# Fitting an antibody Fv to a SAP domain-containing protein

The surface this antibody Fv covers is a lysine-bearing loop and two nearby helices on a SAP domain-containing protein from Negativicutes. Every structure and outcome here is a prediction, and none rests on a measurement.

Target sequence, possibly one domain of the protein: MIIKEIRKFANEKGIVLPKKATKEVLIHTIQVAEGNNSCYATKKICYDHSCLWHEDCRKTFKNKKSHE

Starting design: VH: QVQLQQSGGGLVQPGGSMKIFCAASGFMSGLKVMDWVRQSPEKGLEWVAEIEKDGDDFETYYAESVKGRFTITRDDSKSRMSLQMNSLRAEDTGIYYCSGDEGDDEYWGQGTTVTVSS VL: DIQLTQTPLSLPVSLGDQASISCRSSQSVFEYNGEAYLHWYLQKPGQSPKLLIYKNTNLASGVPDRFSGSGSGTDFTLKISSVEAEDLGVYFCSQLGSTITFGGGTKLEIK

Modelled complex:
């Protein structure tokens, strides 16, 4: 899901999103506003295939810079 | 390190058009977000427009006061951002700054003056 | 839009003084993970604004630790523990909610 679609989704639900924020901040803000767990891109493996963010969550998690 | 160099500007009559430019030294493609901010004695600092990288595309946002009249564009292959300003009004007069955001760093151009006067 | 009101408009100081600049917003500033999306800028005469503090409390690169930001909700403060000549100019607060807005500025100048 691209940032344009994320901002459109939030706008349709009356959720205020900040300028100059990462995708993770935007999605966590939406998850919290809807009363959900702010778990986007925090886990290596997620089995909740009904989650709106499922595919993008896995991609973002893999792309995060990590250091051992 | 990115340096932003601005060009364009000057005097224009109300209802006229003008295009201003912001050129980057170094990798403009590393700037996730770029903005235009203007400054005048009457209104101080005022956000004008933003262009945000979204995958291979750019998303644009405008202040209500300029929506429909101004167009922000960005061409990373030319290391250049521009602002096309149409239907100019006296209240658009000011110093226009471009800025760019690269993670923890924020870069600003030197400013260019746009004067809308009959 | 969120209006930002800065006080004082002008702050005359002697070098070495402590300085304190207030920024008050018309609505609560957006907050994520305990960080308010409020920035501070310094504009020196004849120059463009320069980022000093981002998200209320974080010093931008190269900014000395005599600068600090604090506050939450609608009330924010920039402090300079010991003013140096290079600190003179106009200070602006800015908030990054659904729109970006700026305070009117506070001029830090020599008595």
């Amino acid at each position: 899901m691209i940032i344009k679609e994320i901002r459109k989704f939030a706008n349709e639900k009356g959720i205020v999103l900040p300028k100059k924020a990462t995708k993770e901040v935007l999605i966590h803000t939406i998850q919290v506003a809807e009363g959900n767990n702010s778990c986007y891109a925090t886990k290596k493996i997620c089995y909740d295939h009904s989650c709106l963010w499922h595919e993008d969550c896995r991609k973002t998690f893999k792309n995060k810079k990590s250091h051992e | 390190q990115v340096q932003l160099q601005q060009s364009g500007g000057g005097l224009v009559q109300p209802g006229g058009s003008m295009k201003i430019f912001c050129a980057a030294s170094g990798f403009m493609s590393g700037l996730k977000v770029m903005d235009w901010v203007r400054q005048s004695p009457e209104k101080g600092l005022e956000w004008v427009a933003e262009i945000e990288k979204d995958g291979d595309d750019f998303e644009t946002y405008y202040a209500e006061s300029v929506k429909g009249r101004f167009t922000i564009t960005r061409d990373d292959s030319k290391s250049r951002m521009s602002l096309q300003m149409n239907s100019l009004r006296a209240e658009d007069t000011g110093i226009y700054y471009c800025s760019g955001d690269e993670g923890d760093d924020e870069y600003w151009g030197q400013g260019t003056t746009v004067t809308v006067s009959s | 839009d969120i209006q930002l009101t800065q006080t004082p408009l002008s702050l005359p100081v002697s070098l070495g003084d402590q300085a304190s600049i207030s920024c008050r917003s018309s609505q609560s500033v957006f907050e994520y993970n305990g960080e308010a999306y409020l920035h501070w800028y310094l504009q020196k005469p004849g120059q463009s604004p320069k980022l000093l503090i981002y998200k209320n409390t974080n010093l931008a690169s190269g900014v000395p630790d005599r600068f600090s930001g604090s506050g939450s909700g609608t009330d924010f403060t920039l402090k300079i523990s010991s003013v140096e000549a290079e600190d003179l100019g106009v200070y602006f607060c800015s908030q990054l909610g659904s729109t970006i807005t700026f305070g009117g500025g506070t001029k830090l100048e020599i008595k």

Binder residues are marked VH or VL and numbered sequentially along each chain, not by an antibody scheme. At the start, VH meets target I2, I3, K4 and R7, VL meets target V25, H28 and T29, and the chains share the target loop from P18 to K20. Each round alters the parent, the best design so far.

## Round 1

What happens when VH D54L in CDR-H2 is paired with VL G97Y in CDR-L3?

The pair is predicted to be deleterious. In the parent, VH D54 rests against target I2 and I3 and hydrogen-bonds to the backbone of I3 and K4, while VL G97 shares a backbone hydrogen bond with target K19. Leucine lacks aspartate's acceptors and tyrosine may crowd the loop, but the variant has no reliable pose, and neither change can be blamed alone.

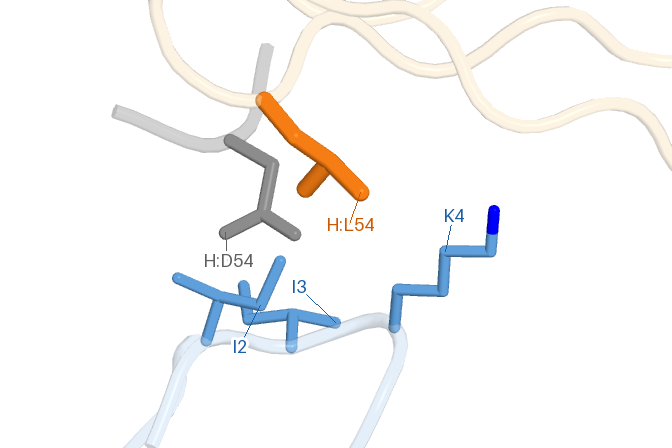
VH D54L is shown near target I2, I3 and K4, with the old side chain gray, the new one orange and target residues blue. Dashes in these pictures mark polar contacts in a single prediction; a bond that most other predictions lack is treated as absent in the text.

## Round 2

How does VL Y32S in CDR-L1 fare?

The modelled interaction gets weaker. The tyrosine lies against target V25 and H28 and hydrogen-bonds to H28. Serine keeps a hydroxyl but is probably too short to cover this helix, though its placement is uncertain.

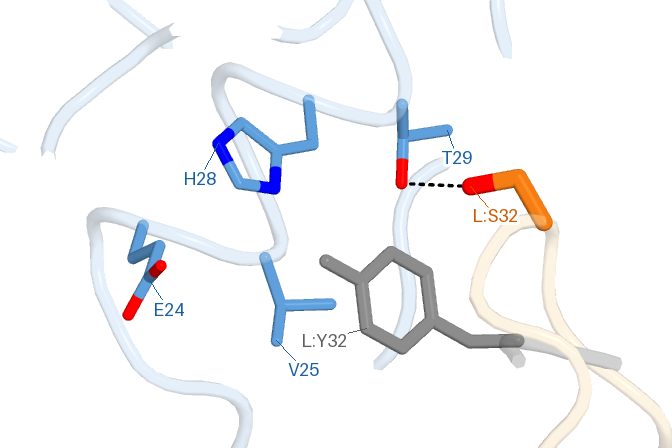
VL Y32S appears beside target E24, V25, H28 and T29.

## Round 3

What does the charge reversal VH D35K in CDR-H1 do?

It is disfavored by the calculation. The aspartate forms a salt bridge with target K20. No dependable structure emerges for the variant, but a lysine here would be expected to turn attraction into repulsion.

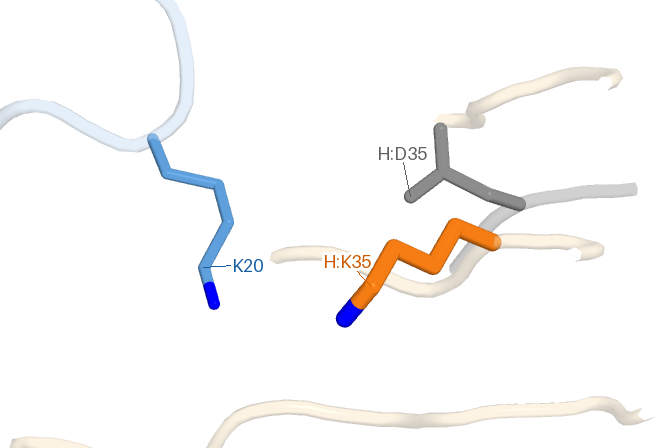
VH D35K is drawn with target K20.

## Round 4

How does VH D54V compare with the parent?

It is inferior by the score. Valine's side chain cannot accept hydrogen bonds from the backbone of target I3 and K4, at the start of a helix where exposed NH groups suit an aspartate. Losing that cap is a plausible cause, although the new geometry is unresolved.

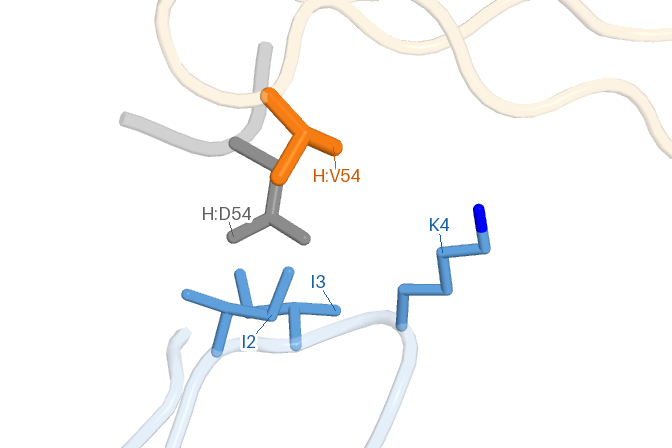
VH D54V appears with target I2, I3 and K4.

## Round 5

What comes of combining VH D35W with VL Y32L?

The result is a poorer predicted binder. Tryptophan cannot keep the salt bridge to target K20, and leucine lacks the ring and hydroxyl that tyrosine offers target V25 and H28. Either loss could matter, and the complex is too uncertain to say more.

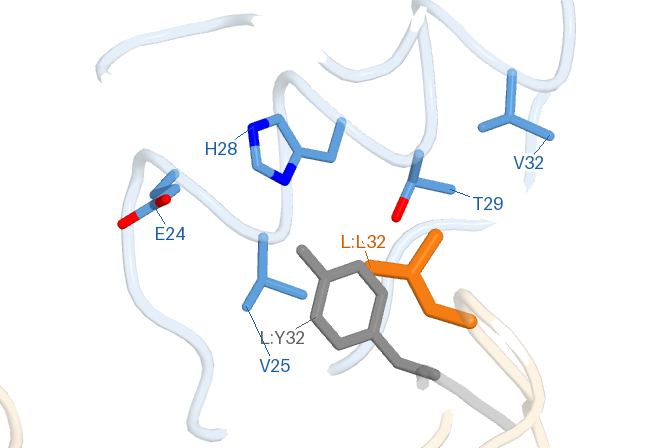
VL Y32L is shown with target E24, V25, H28, T29 and V32.

## Round 6

What is the effect of VL Y37L in CDR-L1?

The calculation disfavors it. The parent's tyrosine sits against target P18, and aromatic rings often pair well with proline. Leucine, which cannot be placed with confidence, may be a poor substitute for that flat face.

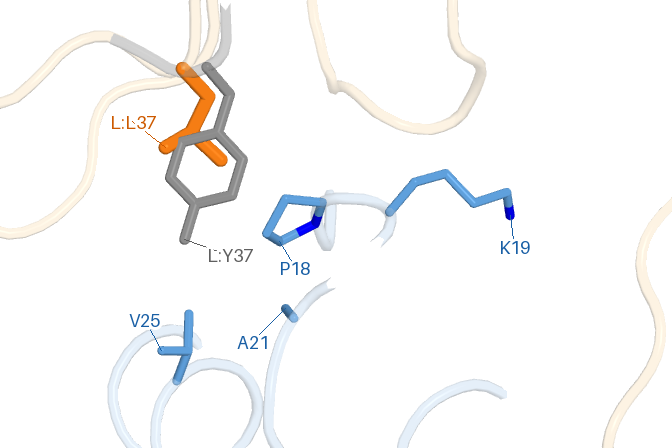
VL Y37L is drawn near target P18, K19, A21 and V25.

## Round 7

What if VL Y37T comes with VL L96K in CDR-L3?

Together they weaken the modelled interaction. Threonine removes the ring beside target P18, while lysine puts positive charge where leucine touches target K19 and K20. Both look unhelpful, but their effects are not separated and no trustworthy pose is available.

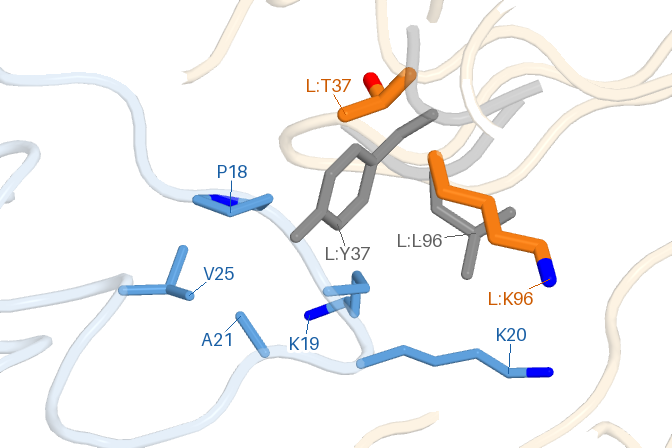
VL L96K and Y37T appear with target P18, K19, K20, A21 and V25.

## Round 8

How do VH D54N and VL L96F perform together?

This variant is inferior by the score. Asparagine keeps aspartate's shape near target I3 and K4 but drops its charge, and phenylalanine adds bulk beside target K19 and K20. With the binding arrangement unsettled, either remains a possible cause. The starting design is still the parent.

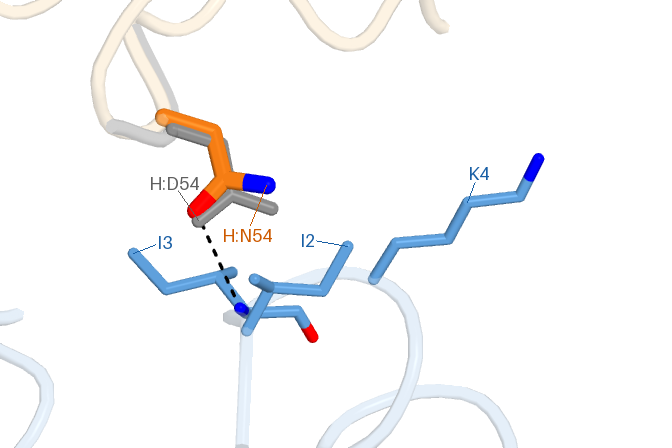
VH D54N is shown beside target I2, I3 and K4.

## Round 9

What follows from VH K53R in CDR-H2 plus VL S98G in CDR-L3?

The pair is predicted to be beneficial, and both changes carry forward. VH 53 goes from grazing target I3 to having no stable contact. VL 98 trades a backbone hydrogen bond with target K19 for one with target L17, and VL L96 takes over from VL G97 in bonding to the K19 backbone. Glycine's flexibility may let the loops align better, though the arginine could contribute indirectly.

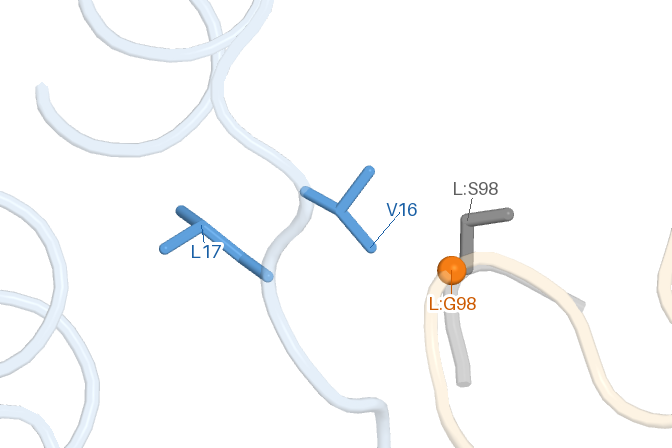
VL S98G is drawn with target V16 and L17.

## Round 10

What does VH V33Y in CDR-H1 do?

The modelled interaction gets stronger, making this the parent. Tyrosine keeps valine's packing against target K20 and adds a hydrogen bond to the backbone of target A21, so its reach and hydroxyl probably both help. VH E50 now touches target K20, and framework residue VH Y61 hydrogen-bonds to target R7 and leans on K19. In exchange, VH E52 loses its contact with target I3, and VH D54 with target I2.

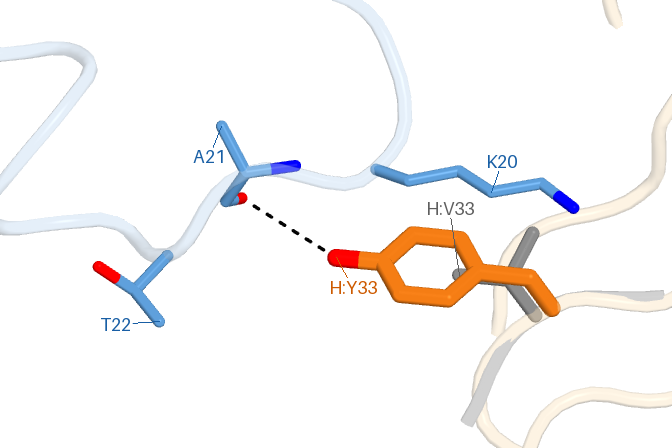
VH V33Y appears near target K20, A21 and T22.

## Round 11

How does VH Y33L fare at the same position?

It is a far poorer predicted binder. Leucine still touches target K20 but cannot bond to A21. The contacts just gained by VH E50 and Y61 also vanish, although VH D54 recovers target I2. Hydrophobic packing alone seems unable to replace the tyrosine.

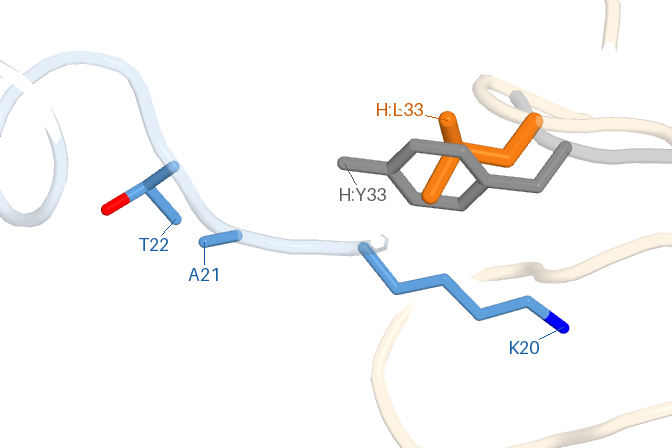
VH Y33L is shown with target K20, A21 and T22.

## Round 12

What happens with VL G97L in CDR-L3?

The change is favored by the calculation and is kept. Where glycine only brushes target P18, leucine lies across V16, L17 and P18, probably burying more of this nonpolar patch. Its neighbors adjust: VL L96 shifts its packing from target K20 to P18, and VL Y37 lets go of P18.

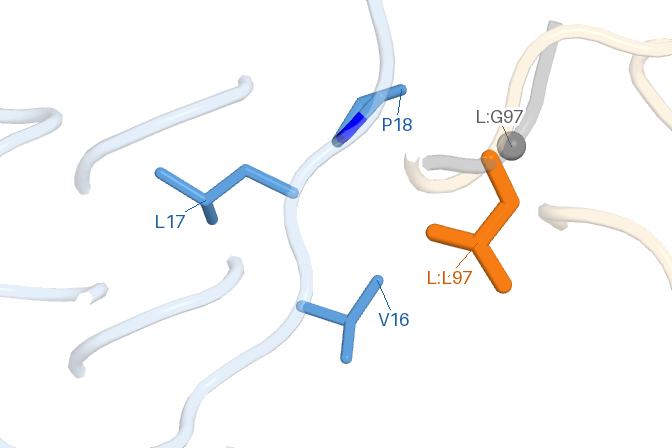
VL G97L is drawn beside target V16, L17 and P18.

## Round 13

What is the effect of VH E59G in CDR-H2?

It is predicted to be neutral, so the parent stays. Most of the contact with target K4 goes, as does the hydrogen bond from VH Y61 to target R7. Meanwhile VH E52 gains a salt bridge to target R7, VH D57 meets target I2, and VL L96 moves from target P18 back to K20. These gains and losses may cancel.

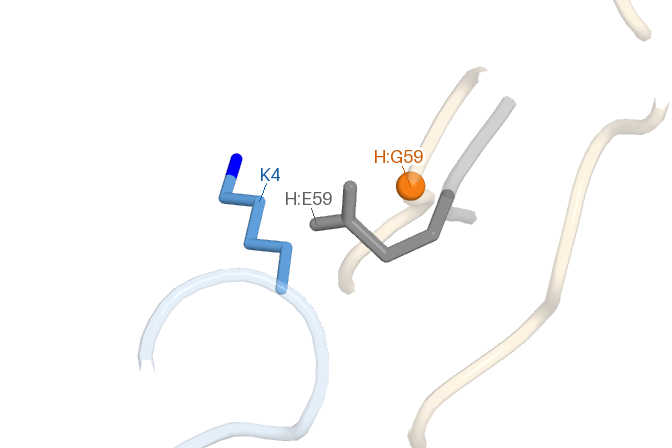
VH E59G appears with target K4.

## Round 14

How do VH E106Q in CDR-H3 and VL L38F in CDR-L1 act together?

The variant is superior by the score and becomes the parent. Glutamine gives up a salt bridge and scarcely reaches target K20, but VH D101 and VL L96 gain packing there. VL L96 loses packing with target P18 and K19, while VL Y37 picks up target A21. VL 38 has no lasting target contact before or after. Repacking around K20 may help, but the contacts do not clearly explain the gain or assign it to either change.

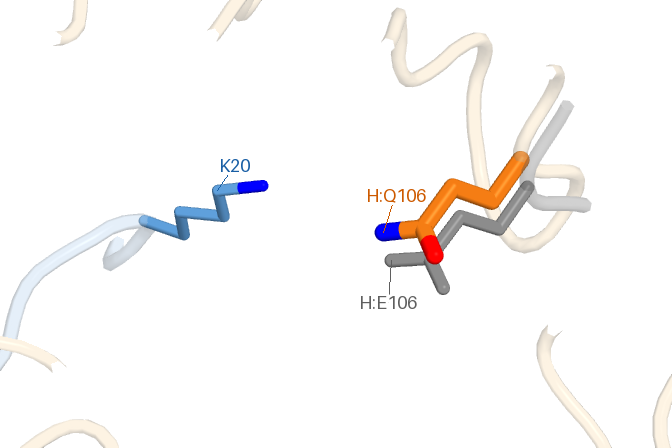
VH E106Q is shown near target K20.

## Round 15

What results from VH Y33I with VH Q106D?

The combination is predicted to be deleterious. Isoleucine retains contact with target K20 but loses the hydrogen bond to A21. The new aspartate finds no consistent target partner, and VH D101 stops packing against K20. Round 11 makes the missing tyrosine a likely cause, though the aspartate may share the blame.

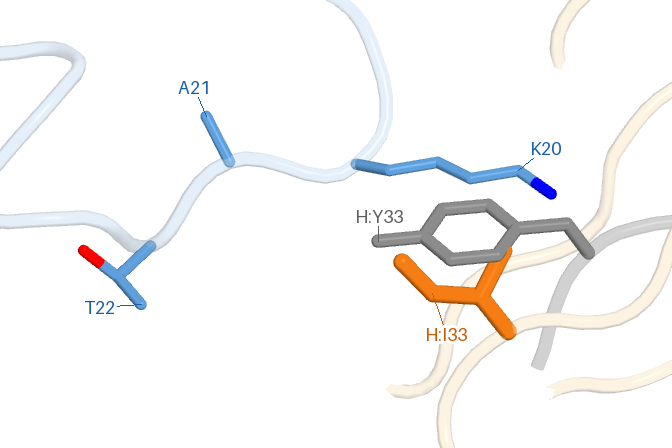
VH Y33I is drawn with target K20, A21 and T22.

## Round 16

What does VH D101S in CDR-H3 do?

The modelled interaction stays about the same, and the change is not kept. Serine gives up aspartate's packing and salt bridge with target K20. VH E50 forms a salt bridge to that lysine instead, which may compensate.

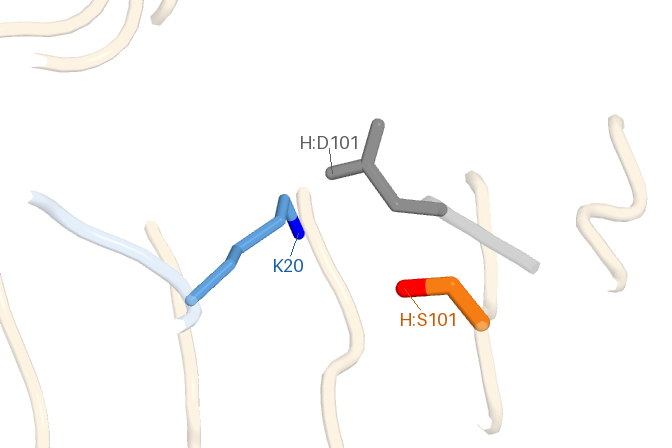
VH D101S appears beside target K20.

## The final design and what the target wants

The best design comes from round 14 and carries VH V33Y, K53R and E106Q with VL L38F, G97L and S98G. It is a far better predicted binder than the start, with a confidently modelled interface.

Final design: VH: QVQLQQSGGGLVQPGGSMKIFCAASGFMSGLKYMDWVRQSPEKGLEWVAEIERDGDDFETYYAESVKGRFTITRDDSKSRMSLQMNSLRAEDTGIYYCSGDEGDDQYWGQGTTVTVSS VL: DIQLTQTPLSLPVSLGDQASISCRSSQSVFEYNGEAYFHWYLQKPGQSPKLLIYKNTNLASGVPDRFSGSGSGTDFTLKISSVEAEDLGVYFCSQLLGTITFGGGTKLEIK

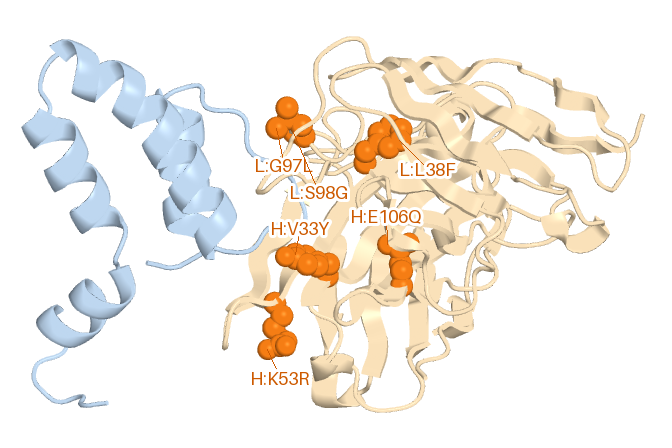
The whole final complex shows the target in pale blue, the binder in pale orange and side chains that differ from the start as orange spheres.

The predictions favor a close grip on the target loop from V16 to A21. Around target K20, they favor an acid at VH 35 and a tyrosine at VH 33 that also reaches the A21 backbone. Not every nearby acid is needed: those at VH 101 and 106 each appear replaceable when neighbors step in. Along target V16 to P18, leucine is favored at VL 97, modelled alongside a glycine at VL 98 that bonds backbone to backbone.

At the flanks, the predictions favor aspartate at VH 54 by the helix start, tyrosine at VL 32 against target V25 and H28, and tyrosine at VL 37 against target P18. They argue against positive charge facing target K20, aliphatic substitutes for the hydrogen-bonding side chains at VH 33 and 54, and shrinking the interface tyrosines.